A tyrosine on a loop of the AIG2-like family protein from Crateriforma conspicua marks the site studied here, a patch where aromatic and aliphatic side chains lie among charged ones. The binder is a nanobody of 115 residues. Every structure and binding effect described here is computed, and none has been measured.

Target sequence: MSIPESPNAVFVYGTLKKGQCRESCWPLQPESIQDASIRANLFDREDYPALGQGENTVVGQLWTFQDDDIDKVIHALDKVEGAEQPGSPDLYHRVIVEAYDDQGGSLGYAYTYMYANDPTEDGFQPMTPDASGKIEWVR

Starting nanobody sequence: QVQLVESGGALVQPGGSLRLSCAASGFTSPPRLVRWYRQAPGKEREWVAGMIVFGGKISYEDSVKGRFTISRDDARNTVYLQMNSLKPEDTAVYYCNVLSLLDYWGQGTQVTVSS

In silico complex, binder last:
């Protein structure tokens, strides 16, 4: 089973979520938005979060697009995440992750933005899971 | 309204120095990444220097290392680029870029290095 080279979805966990302050940054309408989770760690600095590698259940949203829209979408998101800019070091890395529904079923693969440095060195504090074992950034 | 205003561009002889300033106003969230870019006539815009604001990690394009220094004055919301040992190849419009919640650009300031 191979990971697709170009997923048609983006997993968001912070300010880009529907209902959050950067929702207007999306350049195109998605085909769907659904609740989802990934295996990772999440860090908070009050104004925005940082994603790191880990085994916790991080809750967010899966935004799915038409295949011919995804390149335009990630081009726009890369700018506001400080990723993939020629010559410039990344603030966040665009990576591919597997997303899951609330029953643990796979929703396939998606792009997401993982913090490029150690979040704790940059003033982020680790978030702890709630009683159901989930971490979600909400403001 | 967010604004970035560059200043300090001038005509200077080779070997000279300039300090560029980028005054930031109207931000509601702290900056995360500050960068300087430049664009010479007929060329694409290129990255010159950058600073991750939290943690203070600084990086430079190879041709300016040791000659240029990026810095930031938090109290004045101002980013600087100190340019020493200027060469004709440094001639360009210099742009300030700040990433906070969004990606913001200044209008640019002209630097000309010519004898």
């Amino acid at each position: 089973m191979s990971i697709p080279e170009s997923p048609n979805a983006v997993f968001v966990y912070g300010t880009l979520k529907k209902g959050q302050c950067r929702e207007s940054c999306w350049p195109l309408q998605p085909e769907s938005i659904q609740d989802a989770s990934i295996r990772a760690n999440l860090f908070d600095r009050e104004d925005y979060p940082a994603l790191g590698q880990g085994e916790n259940t991080v809750v967010g949203q899966l935004w799915t697009f038409q295949d011919d829209d995804i390149d335009k979408v990630i081009h726009a998101l890369d700018k506001v995440e400080g990723a993939e800019q020629p010559g410039s070091p990344d603030l966040y890395h665009r990576v591919i992750v597997e997303a899951y529904d609330d029953q643990g079923g796979s929703l396939g693969y998606a792009y997401t933005y993982m913090y490029a440095n150690d979040p704790t060195e940059d003033g982020f504090q680790p978030m702890t899971p709630d009683a159901s074992g989930k971490i979600e950034w909400v403001r | 309204q967010v604004q970035l205003v560059e200043s300090g561009g001038a005509l200077v002889q080779p070997g000279g120095s300039l300090r560029l300033s980028c005054a930031a106003s109207g931000f509601t969230s702290p900056p995360r990444l500050v960068r300087w870019y430049r664009q010479a006539p007929g060329k694409e815009r290129e990255w010159v220097a950058g600073m991750i604001v939290f943690g203070g990690k600084i990086s430079y394009e190879d041709s300016v290392k040791g000659r240029f220094t990026i810095s930031r004055d938090d109290a004045r919301n101002t980013v600087y680029l100190q340019m020493n040992s200027l060469k004709p190849e440094d001639t360009a419009v210099y742009y300030c870029n700040v990433l906070s919640l969004l990606d913001y650009w200044g209008q640019g300031t002209q630097v000309t290095v010519s004898s």

Residues are numbered sequentially along each chain, without antibody conventions. In CDR1 of the starting binder, R32 lies against that tyrosine, the target's Y48, and against L91. It also hydrogen bonds to the backbone of V80, close to the like-charged R22. The binder's R35 hydrogen bonds to S88, and its framework W47 covers the target's G87, S88 and P89. In CDR2, I52 rests on the target's L91, and F54 on R45 and D122. In CDR3, L99 meets the target's V80, while L101 lies along R22 and bonds to it through the backbone.

All replacements are made in the binder. Each mutant is built from and compared with the template, the best design so far.

Relative to the template, L99->D is predicted to make the nanobody a much poorer binder. The leucine packs against the target's V80, whereas the mutant cannot be placed on the target with confidence. A carboxylate is costly to remove from water, and a valine probably offers it nothing in return.

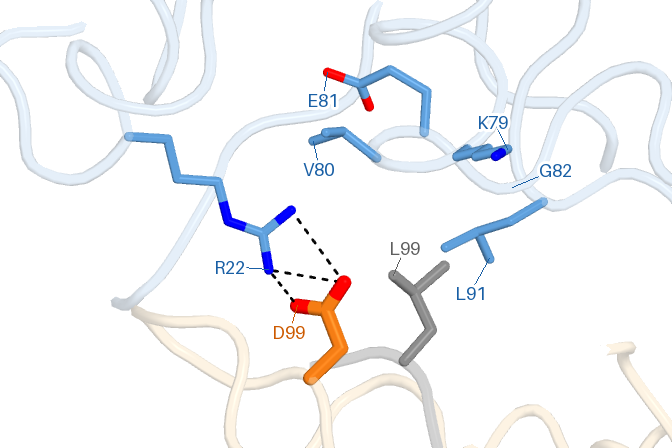
L99->D near the target's K79, V80 and E81, with the old side chain gray, the new one orange and target residues blue. Only one of the repeated predictions is pictured each time, with dashes for its possible hydrogen bonds; some don't hold up in repeat predictions, and the text doesn't count them.

With R35->N + I52->D + L99->I, predicted binding falls far below that of the template. The original residues engage the target's S88, L91 and V80 respectively, and no reliable complex emerges for their successors. Asparagine has less reach than arginine, aspartate puts a charge beside a leucine, and isoleucine branches closer to the backbone. Any of these could be responsible.

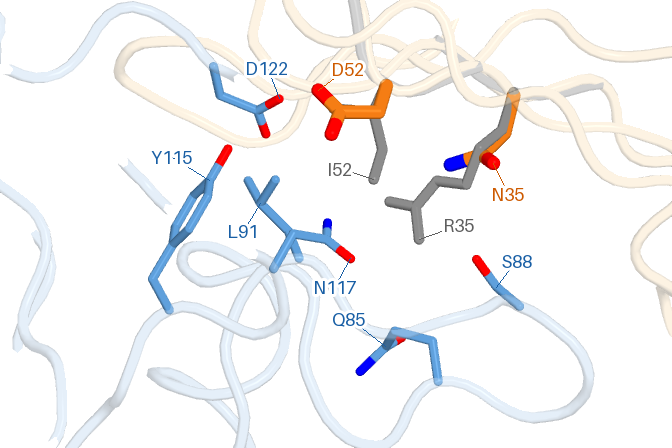
I52->D and R35->N, overlaid on the template's pose, near the target's S88, L91 and Y115.

In the L99->H mutant, the binder's modelled hold on the target is much weaker. The leucine's contact with the target's V80 again gives way to an uncertain pose. Since both aspartate and histidine fare badly on their own, the position seems to call for a nonpolar side chain.

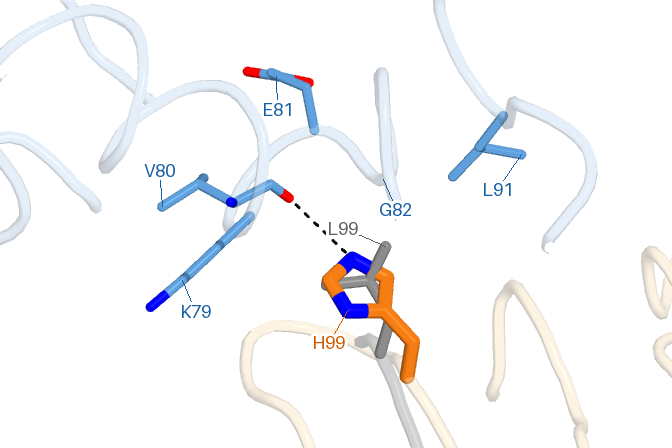
L99->H beside the target's V80, E81 and L91.

Predicted affinity for the I52->R + F54->I + L102->P mutant drops steeply. In the template, I52 covers the target's L91, F54 lies on R45 and D122, and L102 grazes C25 and V80. The mutant has no dependable pose, so its contacts cannot be read. An added charge, a lost aromatic ring and a constrained CDR3 backbone are all plausible causes.

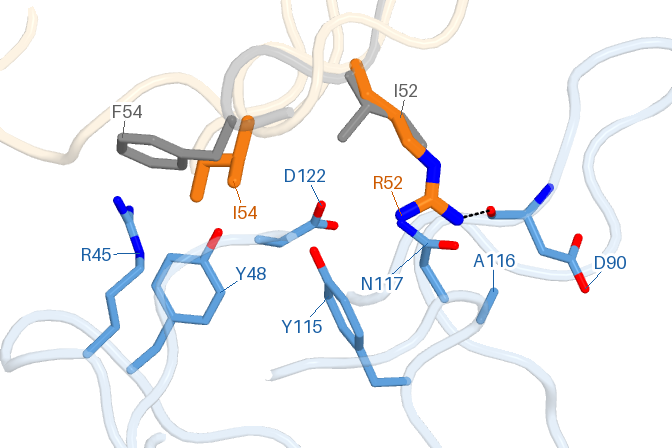
I52->R and F54->I near the target's R45, Y48, Y115 and D122.

I52->P + L101->G + L102->I is expected to leave the nanobody a far poorer binder than the template. Its placement is again uncertain. Glycine removes the side chain that lies along the target's R22 and may loosen the backbone that bonds to it. Proline could also distort CDR2 near the target's L91, and neither effect can be separated from the change at 102.

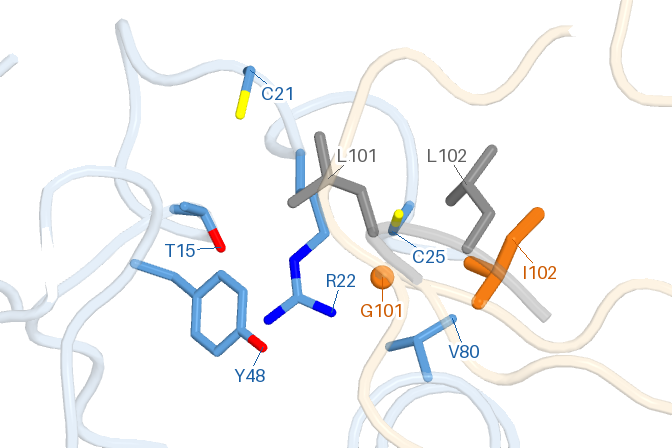
L101->G and L102->I, overlaid on the template's pose, near the target's C21, R22, C25 and V80.

D103->S brings predicted binding down. Aspartate and serine both only brush the target's K79, so the contacts do not explain the loss. Opposite charges attract without touching closely, however, and the carboxylate may benefit from the nearby lysine.

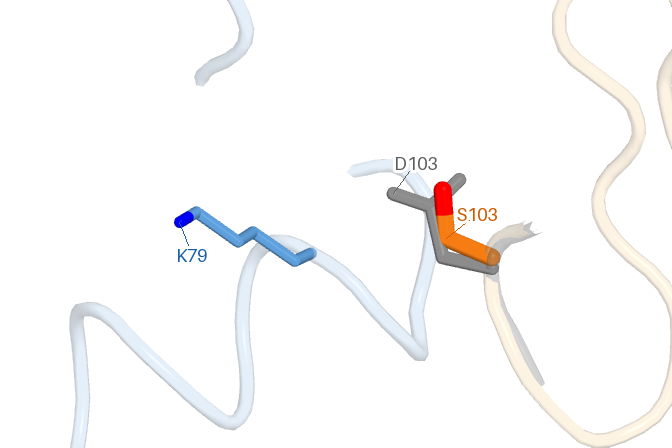
D103->S beside the target's K79.

In the P30->R mutant, the computed hold on the target is stronger. Proline makes only a glancing contact with the target's D47, whereas arginine forms a salt bridge with it. The binder's L33 also comes to rest on the target's L91. The new ion pair apparently outweighs any repulsion from the target's R45, which is close by. This mutant becomes the template, and in its model the binder's R32 also pairs with the target's E81.

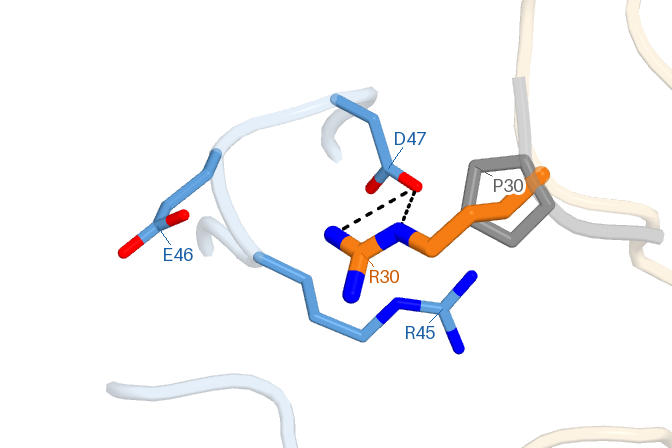
P30->R near the target's R45, E46 and D47.

Predicted affinity for R30->K + R32->P + L101->F is far lower. K30 loses the salt bridge to the target's D47. P32 still lies on Y48 and L91 but has no guanidinium group to bond with E81 or the V80 backbone. F101 meets the target's C21 and R22 without the backbone hydrogen bond, and the binder's L33 leaves L91. Much of the packing survives, which suggests that the lost polar links matter.

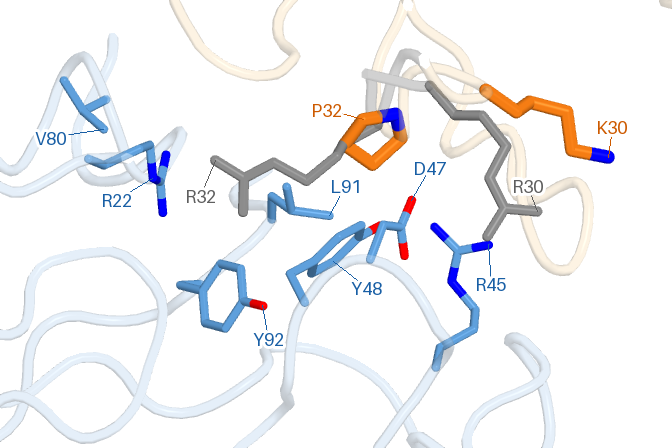
R32->P and R30->K among the target's R22, D47, Y48, V80 and L91.

Against the template, S29->E + F54->L + L102->N makes a much poorer binder in the prediction. S29 only skims the target's Y48, while E29 brings a negative charge close to D47. L54 keeps the phenylalanine's neighbors, the target's R45, D122 and G123, but lacks its flat face. N102 gives up a light contact with V80. Repulsion and poorer packing may both contribute.

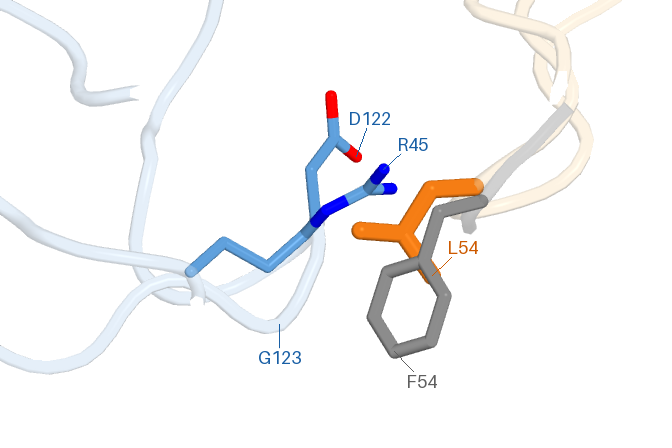
F54->L beside the target's R45, D122 and G123.

With G55->H, modelled binding declines. Glycine scarcely reaches the target's E121 and D122, whereas histidine packs against D122 and hydrogen bonds to it. Elsewhere, though, the binder's L33 and I52 both leave the target's L91, and its K57 loses a hydrogen bond to N117. The bulky ring seems to gain its local bond by shifting the surrounding interface.

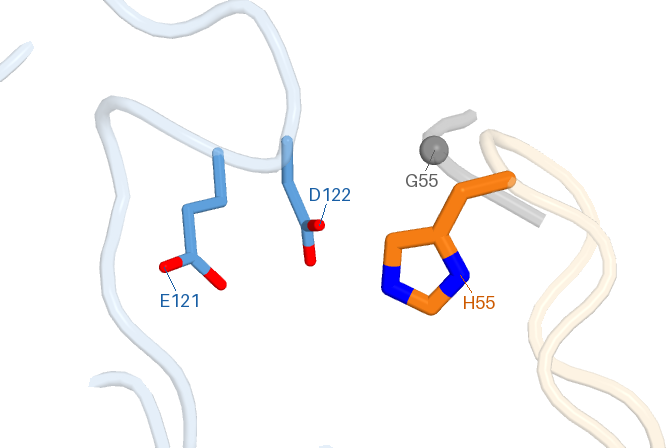
G55->H near the target's E121 and D122.

In the R30->K + I58->T + D103->N mutant, the predicted grip on the target is weaker. Lysine again fails to keep the salt bridge with the target's D47, and position 58 has no steady contact in either form. N103 gains a hydrogen bond to the backbone of the target's K79, and the binder's S59 settles on P89. These gains may be too small to offset the lost ion pair and the lost charge at 103.

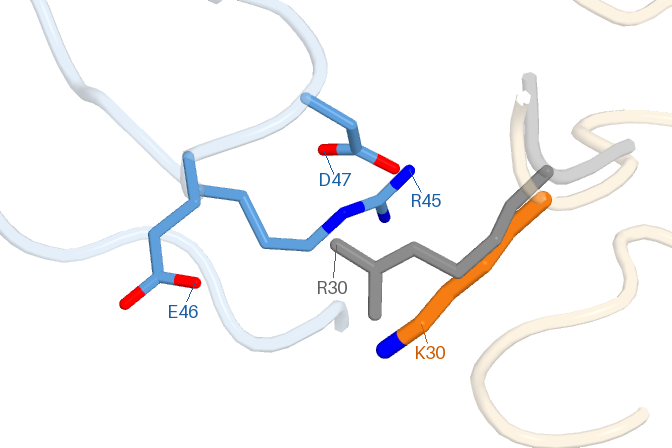
R30->K near the target's R45, E46 and D47.

Computed affinity for P31->G + R35->F + L99->H falls sharply, and no trustworthy pose results. P31 has no steady target contact, although it may stiffen CDR1. Phenylalanine cannot reproduce the hydrogen bond from R35 to the target's S88. Histidine at 99, opposite V80, was already very damaging alone, so little can be learned about the other two replacements.

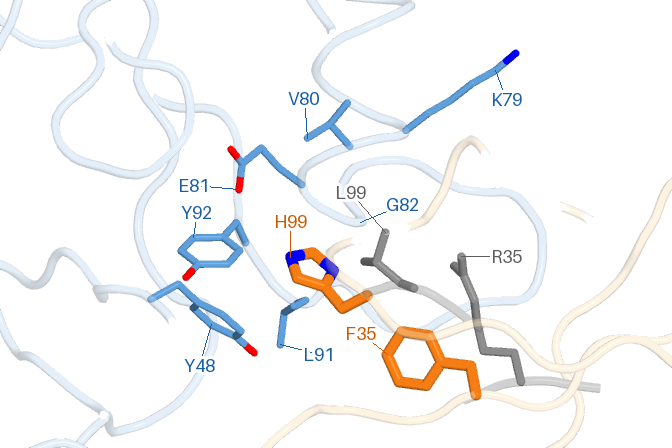
L99->H and R35->F near the target's Y48, V80, L91 and Y92.

Relative to the template, V34->L + I52->N + G55->S is predicted to give a better binder. N52 trades packing on the target's L91 for a hydrogen bond to Y115. S55 lightly touches N117 and D122, and position 34 stays without a steady contact. The binder's K57 loses its bond to N117, but its F54 now packs on the target's Y48, L91 and Y115.

A reasonable inference is that CDR2 settles differently, letting the phenylalanine take over the nonpolar surface that isoleucine covered. No single replacement can be credited, and all three pass into the new template.

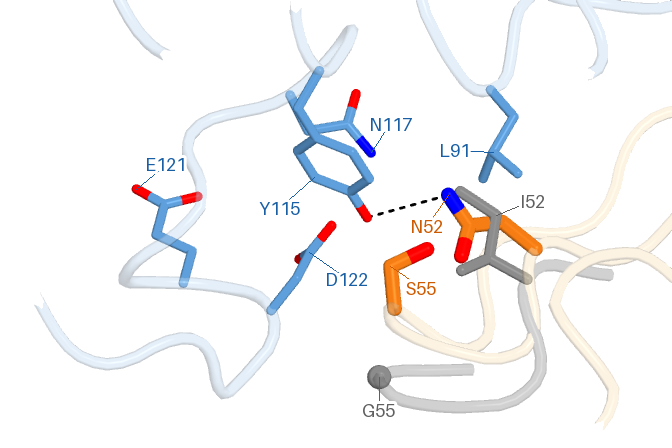
I52->N and G55->S near the target's L91, Y115, N117 and D122.

R32->V + S59->Q + D103->N sends predicted binding far down. Like proline before it, valine at 32 keeps the packing on the target's Y48 and L91 but loses the bonds to E81 and the V80 backbone. Q59 still rests on P89, N103 still grazes K79, and the binder's S100 gains a backbone hydrogen bond to R22. The missing arginine is the likeliest cause, though neutralizing position 103 may add to the cost.

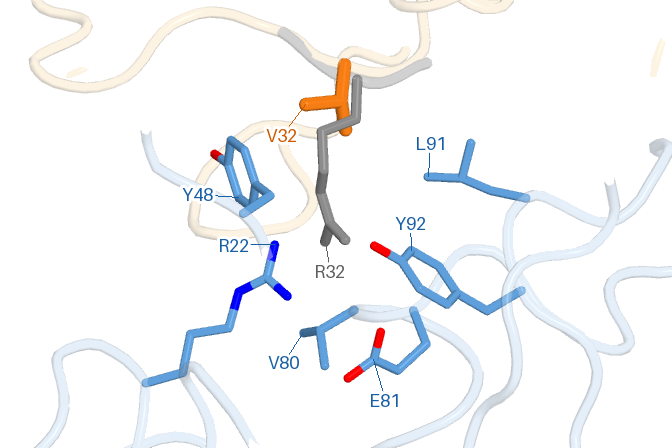
R32->V among the target's R22, Y48, V80, E81 and L91.

In the F54->H + S100->G + D103->S mutant, the modelled hold is much weaker. Histidine hydrogen bonds to the target's R45 and packs on R45 and D122, but gives up Y48, L91, Y115 and F124. Positions 100 and 103 lose their faint contacts with Y48 and K79. D103->S was harmful alone, and withdrawing from the nonpolar cluster probably deepens the loss.

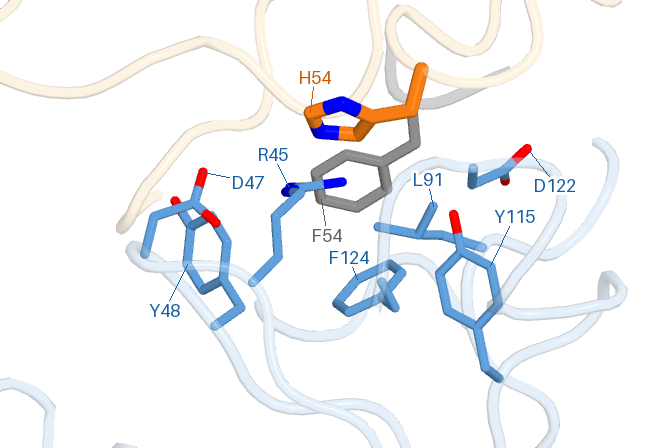
F54->H among the target's R45, Y48, L91, Y115, D122 and F124.

Predicted affinity for D103->E stays about the same. Glutamate, like aspartate, just reaches the target's K79, and the binder's L101 gains a backbone hydrogen bond to Y48 without evident benefit. Set beside the serine result, this suggests that charge matters more here than length. The template keeps D103.

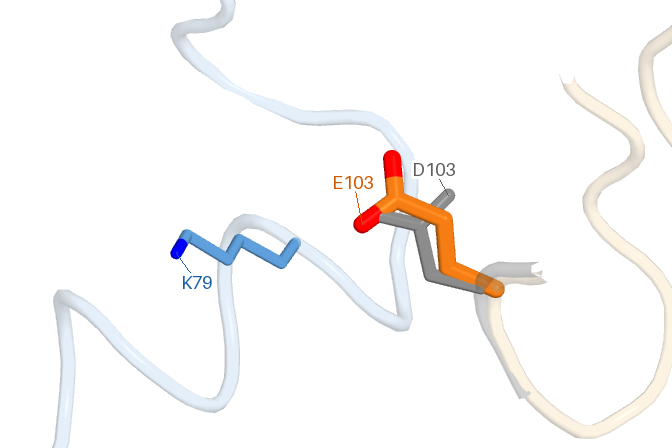
D103->E beside the target's K79.

L102->V is expected to leave the nanobody a roughly equivalent binder. Leucine brushes the target's C25 and V80, while valine packs on V80. Either aliphatic side chain appears adequate at this position, and the template keeps L102.

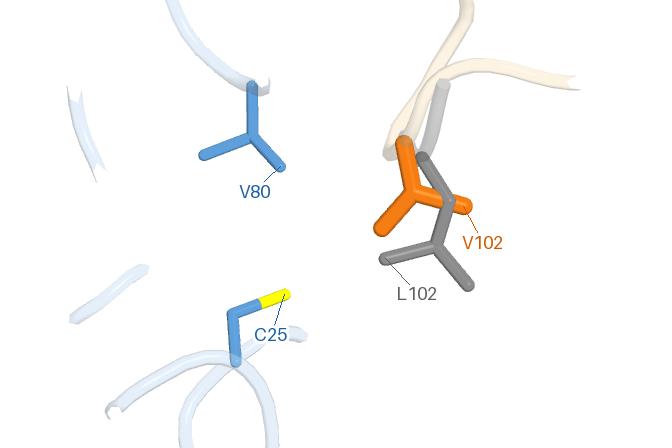
L102->V near the target's C25 and V80.

The best design overall carries P30->R + V34->L + I52->N + G55->S. It is predicted to bind far better than the starting nanobody, with a confidently modelled interface.

Final nanobody sequence: QVQLVESGGALVQPGGSLRLSCAASGFTSRPRLLRWYRQAPGKEREWVAGMNVFSGKISYEDSVKGRFTISRDDARNTVYLQMNSLKPEDTAVYYCNVLSLLDYWGQGTQVTVSS

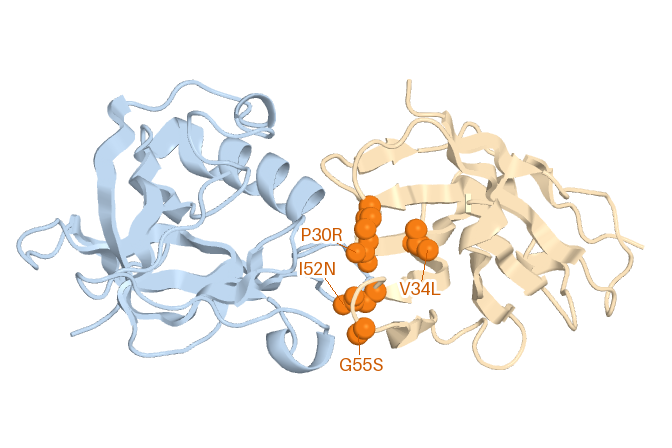
The whole final complex, with the target pale blue, the binder pale orange and the side chains that differ from the start as orange spheres.

For this target, the predictions favor nonpolar packing bordered by well-placed charges. In CDR1, arginine at 30 pairs with the target's D47, which lysine fails to do in either mutant carrying it. Arginine at 32 lies across Y48 and L91 while bonding to E81 and the V80 backbone. In CDR2, phenylalanine at 54 fits among the target's R45, Y48, L91, Y115 and F124, accompanied by asparagine at 52, bonded to Y115, and a small residue at 55. In CDR3, the models favor leucine at 99 against V80, leucine at 101 along C21, R22 and Y48, leucine or valine at 102, and an acidic residue at 103 near K79. The binder's W47 and S59 complete the interface on the target's loop around P89.

The clearest things to avoid, on the evidence of single replacements, are a polar or charged residue at 99, a bulky histidine at 55 and loss of the charge at 103. Combined replacements also caution against removing the arginine at 32 or the phenylalanine at 54, and against an acid at 29 facing the target's D47. In these predictions, a new hydrogen bond is no assurance of tighter binding when it comes at the expense of existing packing or an ion pair.